Tuning an antibody Fv against CA_C3711

The target is the uncharacterized protein CA_C3711 from Clostridium acetobutylicum.

Target sequence: MSERIDISIELNGQQLDFCIPTEITMGRFTELMHQVLKGGVMPQNWTLKLKDKNIKVDDTDLIKELPIGSGDVFCILPTQERQENLNENI

Starting Fv, numbered sequentially along each chain: VH: QVQLVQSGAEVKKPGASVKVSCKGSGYTFTDYYMHWVRQAPGQRLEWIGEIYPGDGETKYNQKFKGRVTLTVDISASTAYMELSSLRSEDTAVYYCARPYGTVPPGNNLAIWGQGTLVTVSS VL: DVVMTQSPLSLPVTPGEPASISCRSSQSLLLEIEITLLNWYLQKPGQSPQLLIYGASNRASGVPDRFSGSGSGTDFTLKISRVEAEDVGVYYCMQGKELPYTFGQGTKVEIK

The two are predicted to dock like this:
């Protein structure tokens, strides 16, 4: 059985639950979320940010090598050409 | 009430172009992909492409690349599909469709327009 | 392109009886996050398609619980526990994993 963790994506006040493998990169995880959340109520250009953990991650980092585990929640963070926050969201 | 309302039926000659419109109402038009799907008489459904109205980004079925253009008019909450160099094989009902807003996966085409019959006759 | 193959192509049924429709994909539709990008649609005579099942097994809003979907990576089944007259039409499976998205040939369900 592959190593998996249960995480959530927070979207519009809801939490969407996913069981994900830890032997994928953060970049691959983000790609998978783009694919399955595509067409939802969200900005098209976005990335994931851990809600309660202020860590820097790179797309090539494996999830198993990050301080990420079951029960962690990710937020949608709009990717911007300039300053990032809600007032620059579409 | 979320609705997709398409333009009326079209009759075209081979070599012409057609532009089908799809007006979305009851939701924030720029937040959801718009997909286009066609169905020739007696044939299976065939995906044409998709556009994200928020930034205009498109993806096309390679079968139609070069002949199809997807666009949006945000101020009118309307998506358009233009198909050029029409052939008799392009005779079909053309649908616009939008995914669910709150449930993954987002490739679930939950809301469909009524369809637009395009007839290409020589 | 991912090829979607349905069986049977024609399915006459008696109201009240169960129905089962098979769909196979030429490649796995399962993502690493345990989500399967397989949808089922019903197209009633003269109407637009309507979504029945998404993610292989999740009923769309308003779809009666007599409809259920199941399947693994490449083999999928749509079941109707008790067919009603309003269930007639053509059923399509669709894969949403790889561009271009593709549909099965359709299964025409009709009352005896």
């Amino acid at each position: 059985m592959s190593e998996r963790i249960d995480i959530s994506i927070e979207l519009n006040g809801q939490q969407l639950d996913f069981c994900i493998p830890t032997e994928i990169t953060m970049g691959r995880f983000t790609e998978l979320m783009h694919q399955v959340l595509k067409g939802g109520v969200m900005p098209q250009n976005w990335t994931l940010k851990l809600k309660d953990k202020n860590i820097k991650v790179d797309d090539t980092d494996l999830i198993k090598e990050l301080p990420i585990g079951s029960g962690d929640v990710f937020c949608i963070l709009p990717t911007q050409e300039r300053q990032e926050n809600l007032n620059e969201n579409i | 009430q979320v609705q997709l309302v398409q333009s009326g039926a079209e009759v075209k000659k081979p070599g012409a172009s057609v532009k089908v419109s799809c007006k979305g109402s009851g939701y924030t038009f720029t937040d959801y992909y718009m997909h286009w799907v066609r169905q020739a008489p007696g044939q299976r459904l065939e995906w044409i492409g998709e556009i994200y109205p928020g930034d205009g980004e498109t993806k096309y079925n390679q079968k139609f690349k070069g002949r199809v253009t997807l666009t949006v008019d945000i101020s009118a909450s309307t998506a358009y599909m233009e198909l050029s160099s029409l052939r008799s094989e392009d005779t079909a009902v053309y649908y616009c469709a939008r995914p669910y807003g709150t449930v993954p996966p987002g490739n679930n085409l939950a809301i469909w327009g009524q369809g637009t019959l395009v007839t290409v006759s020589s | 392109d991912v090829v979607m193959t349905q069986s049977p192509l024609s399915l006459p049924v008696t109201p009240g009886e169960p129905a089962s429709i098979s769909c196979r994909s030429s490649q796995s539709l399962l993502l690493e996050i345990e989500i399967t990008l397989l949808n089922w649609y019903l197209q009633k005579p003269g109407q637009s398609p309507q979504l029945l099942i998404y993610g292989a097994s999740n009923r769309a809003s308003g779809v009666p619980d007599r409809f259920s979907g199941s399947g693994s990576g490449t083999d999928f089944t749509l079941k109707i526990s008790r067919v009603e007259a309003e269930d007639v039409g053509v059923y399509y499976c669709m894969q949403g994993k790889e561009l271009p998205y593709t549909f099965g040939q359709g299964t025409k369900v009709e009352i005896k």

Every structure and outcome here is a computed view of the interface, and none comes from a laboratory measurement.

1. Heavy D31K/P99L/G101L/G106S is predicted to be strongly deleterious relative to the starting design, our first reference. In that design, heavy Pro99 rests on target Gly39, and heavy Gly106 shares a backbone hydrogen bond with target Val36. The mutant cannot be placed reliably on the target, so no single mutation can be blamed, and the set is dropped.

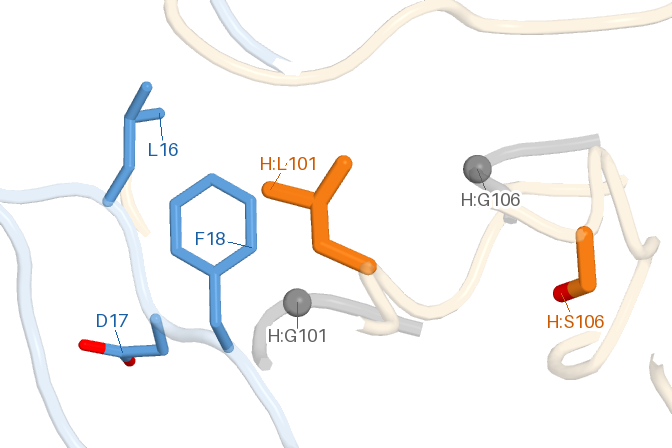
Heavy G101L/G106S near target Leu16, Asp17 and Phe18, with the old binder overlaid on the new pose, old side chains gray, new ones orange and target residues blue. The close-ups each come from a single predicted structure, whose polar contacts are dashed; the description keeps to bonds found in a majority of the models.

2. With heavy Y33H/P104F/N107E and light E34Q, computed binding goes down. Heavy His33 loses the tyrosine's hydrogen bond to target Gln44, and heavy Phe104 gives up the proline's packing against target Leu16 and Phe18. Uncharged light Gln34 cannot keep the salt bridge to target Arg4. Heavy Glu107 pairs with target Lys38, but heavy Glu50 stops doing so, suggesting an exchange of partners with little gain. The reference stands.

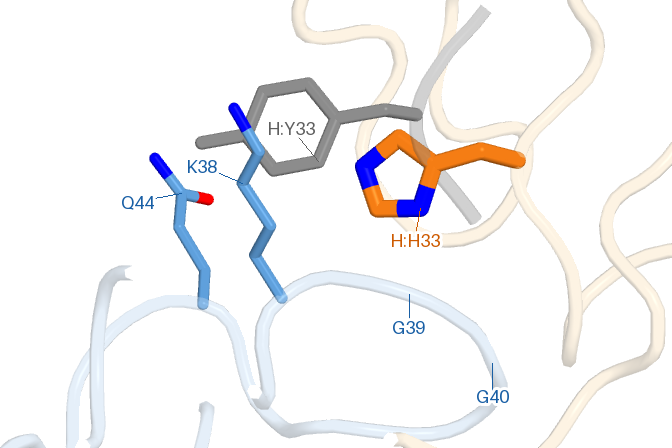
Heavy Y33H beside target Lys38, Gly39, Gly40 and Gln44.

3. Heavy D31K alone is predicted to be neutral. The aspartate only skims the target loop from Gly39 to Met42, whereas the longer lysine lies against target Val41. Elsewhere, heavy Thr102 gains packing and heavy Tyr52 loses some, so the changes may cancel. The mutation is not kept.

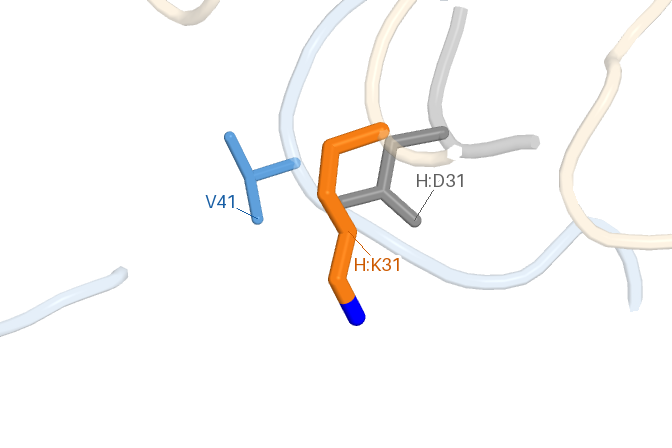
Heavy D31K beside target Val41.

4. The mutant with heavy Y100N/G101Y and light E34Y/L37H is a much poorer predicted binder and is discarded. It removes the light Glu34 charge that pairs with target Arg4 and replaces light Leu37, which leans on target Gln35. Those losses could matter, but the modelled complex is too uncertain to show what the new residues do.

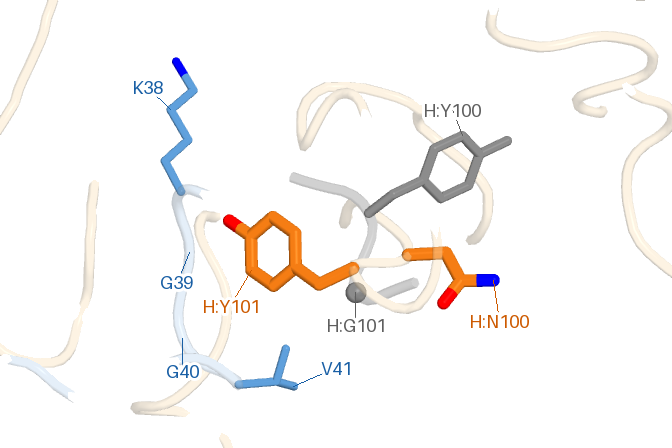
Heavy Y100N/G101Y near target Lys38 through Val41.

5. Light K97L is predicted to be probably harmful and is not adopted. This CDR-L3 position hydrogen-bonds to target Gln35 through its backbone, which leucine does too. Packing is lost between heavy Pro104 and target Leu16 and between light Ile33 and target Phe18, but other contacts appear, leaving no clear explanation.

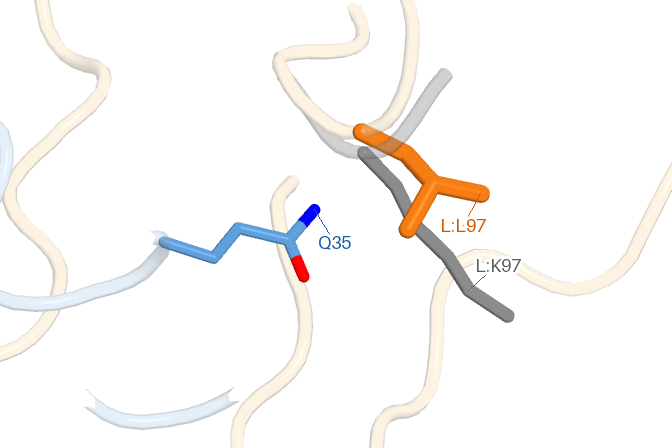
Light K97L beside target Gln35.

6. Light K97Y leaves computed binding about level, and the reference is unchanged. The hydrogen bond to target Gln35 survives again, illustrating how a backbone contact can persist under very different side chains.

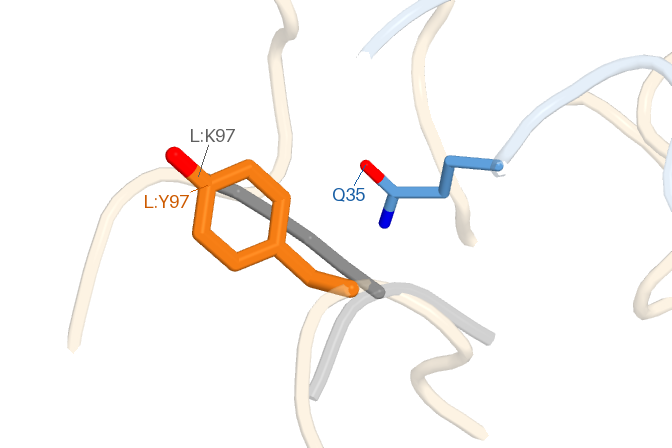
Light K97Y beside target Gln35.

7. Heavy D31K/Y32T/G101L/N108L is predicted to be beneficial and becomes the reference. In CDR-H1, the small Thr32 gives up most of the tyrosine's contact with target Gly39 through Val41, while heavy Lys31 meets target Val41 and forms a backbone hydrogen bond with target Met42. Heavy Asp55 gains a hydrogen bond to target Gln44, and the new leucines only graze the target. Since heavy D31K alone is neutral, the gain seems to need at least one of its companions.

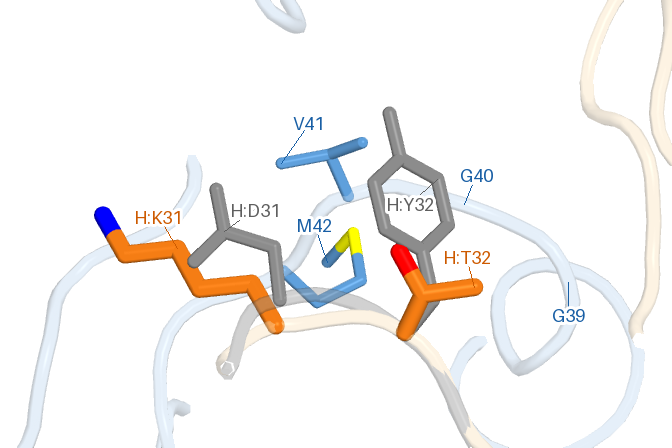
Heavy D31K/Y32T along target Gly39 through Met42.

8. Computed binding goes up with heavy T58P/T102G/G106S/L109K, and all four mutations are carried forward. Heavy Gly106 only brushes target Val36 in the reference, whereas serine, with its added hydroxyl, hydrogen-bonds to target Gln14. Heavy Val103 gains a backbone hydrogen bond to target Val36, and heavy Leu108 settles on target Gly40. Heavy Pro58 and Lys109 make no lasting contact, and heavy Gly102 very little. A reshaped CDR-H3 is a plausible cause, though no mutation is isolated.

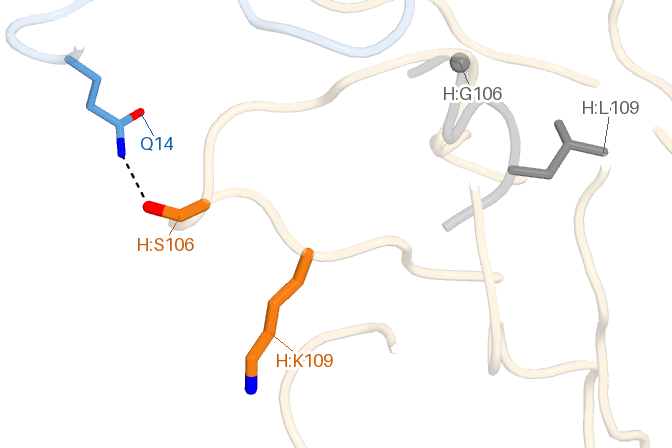
Heavy G106S/L109K with target Gln14, the old binder overlaid on the new pose.

9. Light K97L, now on the updated reference, is predicted to be harmless but brings no advantage and is left out. The backbone bond to target Gln35 holds as before. The probable penalty in mutant 5 therefore does not look like a general need for lysine here.

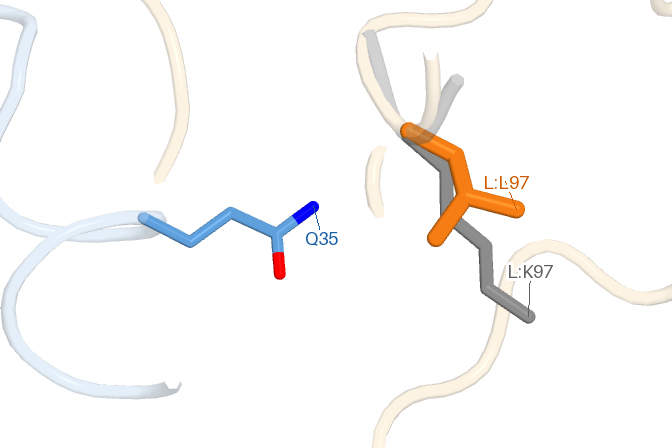
Light K97L next to target Gln35.

10. Heavy Y33E/G54Q with light I35Y/K97H is computed to be highly unfavorable and is rejected. Heavy Glu33 makes a salt bridge to target Lys38 and a hydrogen bond to target Gln44. However, light Tyr35 loses the isoleucine's contact with target Phe18, and heavy Lys31 lets go of target Met42. An attractive new charge pair apparently cannot make up for what is lost elsewhere.

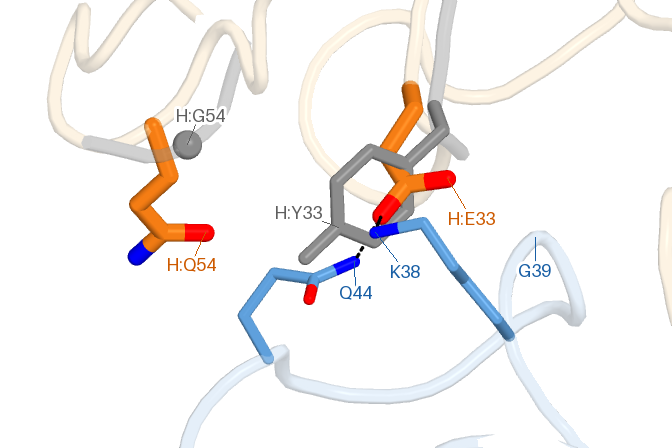
Heavy Y33E/G54Q near target Lys38, Gly39 and Gln44.

11. Heavy K31D/G102T/L108N with light L31Q sends computed binding sharply down, so the reference stays. The heavy mutations restore starting residues, removing Lys31 from beside target Val41 and Met42, and Leu108 from beside target Gly40. The light mutation puts a polar amide where leucine touches target Leu32 and Gln35. Lost packing is a reasonable guess, but there is no dependable model of the complex to check it against.

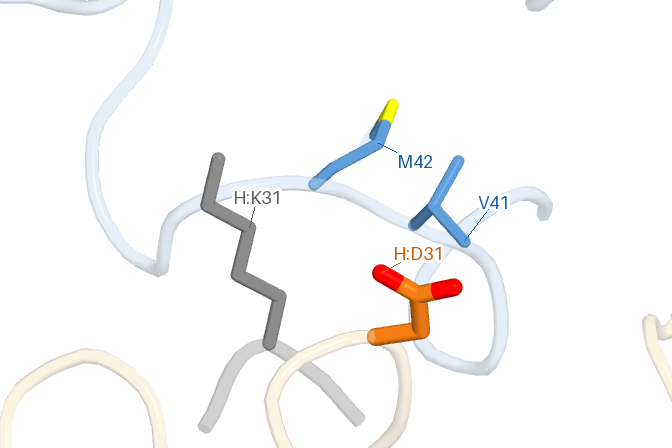
Heavy K31D beside target Val41 and Met42.

12. Heavy L101G/G102P/L108D with light I33L is predicted to be very harmful and is set aside. Proline restricts the CDR-H3 backbone, and aspartate brings a charge where heavy Leu108 meets target Gly40. In the reference, light Ile33 nestles among the hydrophobic target residues Phe18, Ile20, Leu32, Met33 and Val36. Either region could be responsible, as the mutant's placement is uncertain.

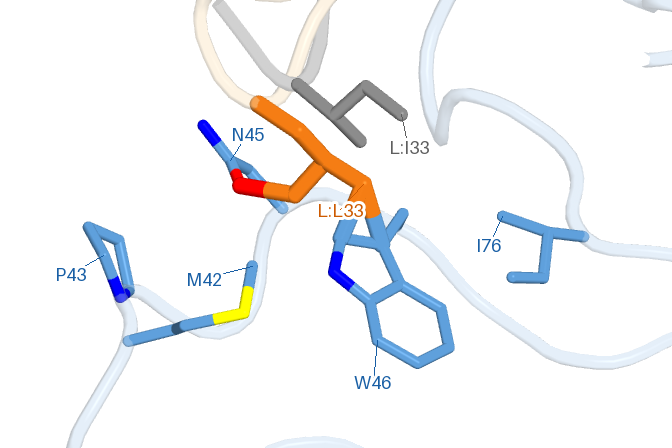
Light I33L with target Met42, Pro43, Asn45, Trp46 and Ile76, the old binder overlaid on the new pose.

13. Heavy P99L is predicted to be slightly helpful and joins the reference. Like the proline, leucine hardly reaches target Gly39, but heavy Val103 gains packing against target Val36, so the effect may be indirect, through the shape of CDR-H3. The reference now contains every mutation from mutant 1, which shows how much a predicted effect depends on the surrounding sequence.

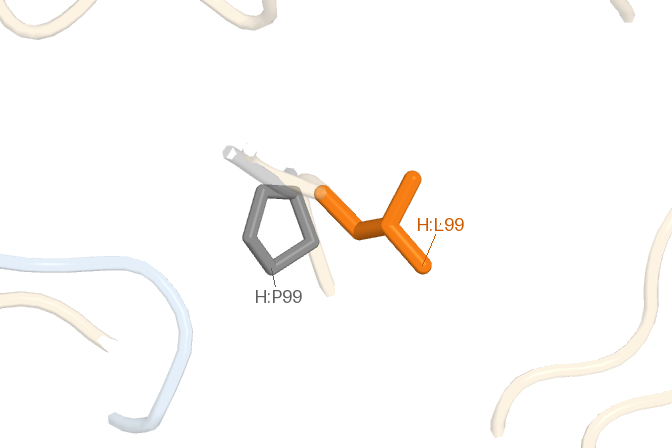
Heavy P99L, with no target residue near enough to be drawn.

14. Combining heavy Y52N with light L31Q/E32D/I33L gives a far poorer predicted binder, which is not retained. In the reference, heavy Tyr52 hydrogen-bonds to the target backbone at Met42 and Gln44, and light Glu32 forms a salt bridge with target Arg28. Asparagine and aspartate may be too short to keep these links, and the hydrophobic light Leu31 and Ile33 change as well. No trustworthy arrangement emerges to settle the question.

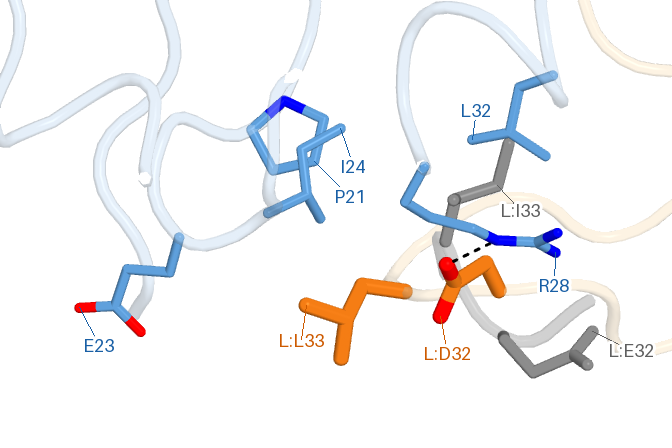
Light E32D/I33L with target Pro21, Glu23, Ile24, Arg28 and Leu32, the old binder overlaid on the new pose.

15. For heavy Y33W, the predicted effect is neutral, and tyrosine stays. The larger ring still lies against target Lys38 and also reaches target Met42. Meanwhile, heavy Lys31 loses its packing on that methionine, and heavy Val103 its packing on target Phe18 and Val36, perhaps offsetting the gain.

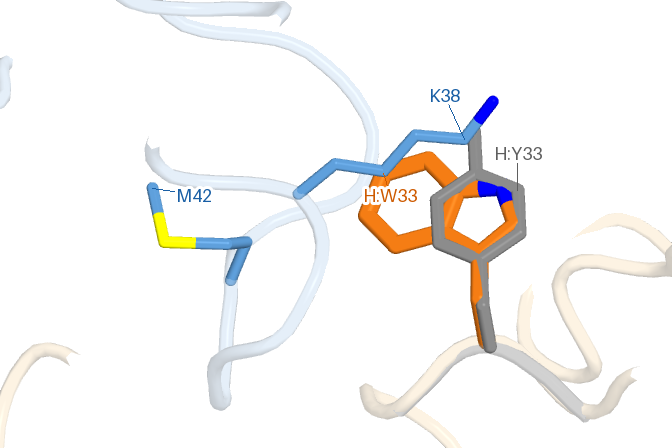
Heavy Y33W beside target Lys38 and Met42.

16. Heavy Y52N/G54S with light L31Q/I33L is predicted to be severely deleterious and is dropped. Light Leu33 still occupies the hydrophobic patch, and light Gln31 adds hydrogen bonds to the target helix. Heavy Asn52 and Ser54 bond to target Asn45, but the bonds from heavy Tyr52 and Lys31 to the target Met42 backbone are gone. That loss may matter, although both light mutations also appear in other sharply poorer mutants.

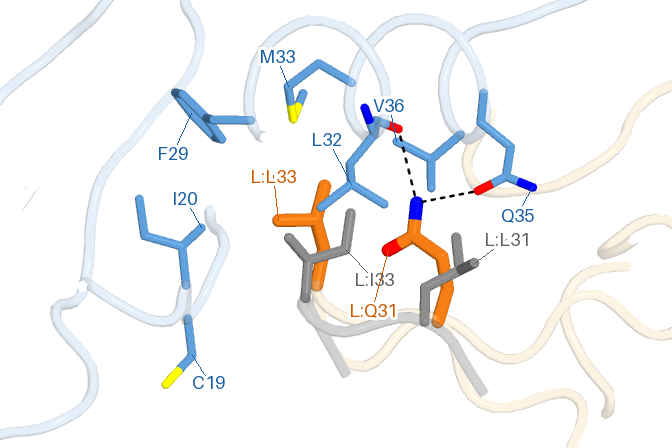
Light L31Q/I33L among target Ile20, Phe29, Leu32, Met33, Gln35 and Val36.

17. Heavy D55H makes little difference to computed binding and is not taken up. This CDR-H2 position trades contact with target Gln44 for target Glu81. Heavy Tyr52 gains packing on target Pro43 while heavy Lys31 and Val103 lose some of theirs, suggesting a roughly even exchange.

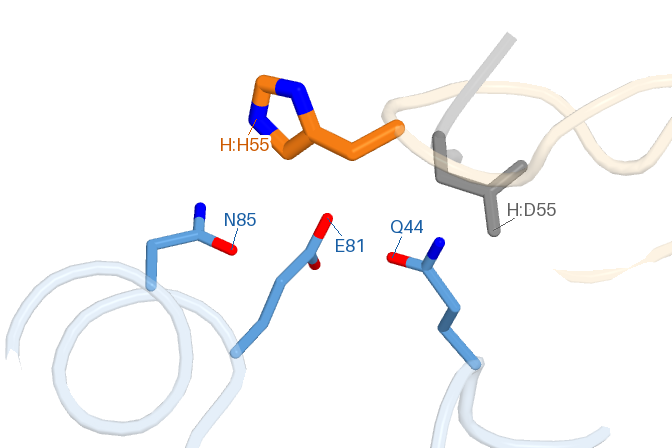
Heavy D55H with target Gln44, Glu81 and Asn85.

The best design overall is mutant 13, a far better predicted binder than the start, with a confidently modelled interface. It carries heavy D31K/Y32T/T58P/P99L/G101L/T102G/G106S/N108L/L109K and an unchanged light chain.

Final sequence: VH: QVQLVQSGAEVKKPGASVKVSCKGSGYTFTKTYMHWVRQAPGQRLEWIGEIYPGDGEPKYNQKFKGRVTLTVDISASTAYMELSSLRSEDTAVYYCARLYLGVPPSNLKAIWGQGTLVTVSS VL: DVVMTQSPLSLPVTPGEPASISCRSSQSLLLEIEITLLNWYLQKPGQSPQLLIYGASNRASGVPDRFSGSGSGTDFTLKISRVEAEDVGVYYCMQGKELPYTFGQGTKVEIK

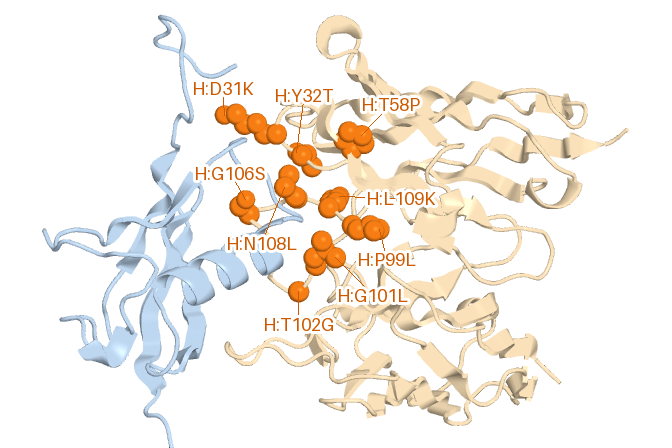
The whole final complex, with the target pale blue, the binder pale orange and side chains that differ from the start as orange spheres.

The predictions favor a CDR-L1 that combines aliphatic packing with acidic side chains. Light Leu31, Ile33 and Ile35 cover the hydrophobic target surface around Phe18, Ile20, Leu32 and Val36, while light Glu32 and Glu34 pair with target Arg28 and Arg4, respectively. Light Leu37 and the backbone of light Lys97 hold target Gln35, and the side chain at the latter position seems less important.

On the heavy chain, they favor close engagement of the target from Lys38 to Gln44. Heavy Glu50 and an aromatic ring at heavy position 33, tyrosine or tryptophan, meet target Lys38, while heavy Lys31 and Tyr52 hydrogen-bond to the target Met42 backbone. In CDR-H3, the preferred combination has aliphatic Leu101, Val103 and Leu108 against the target, Leu99 and flexible Gly102 in support, and a small polar Ser106, which bonds to target Asn12 in the final model.

The predictions argue against combinations that disturb the aliphatic or acidic CDR-L1 residues, shorten heavy Tyr52 or make heavy Leu108 polar, even when new polar contacts appear. These warnings come from mutants with several mutations, so each marks a position to treat cautiously without establishing its individual cost.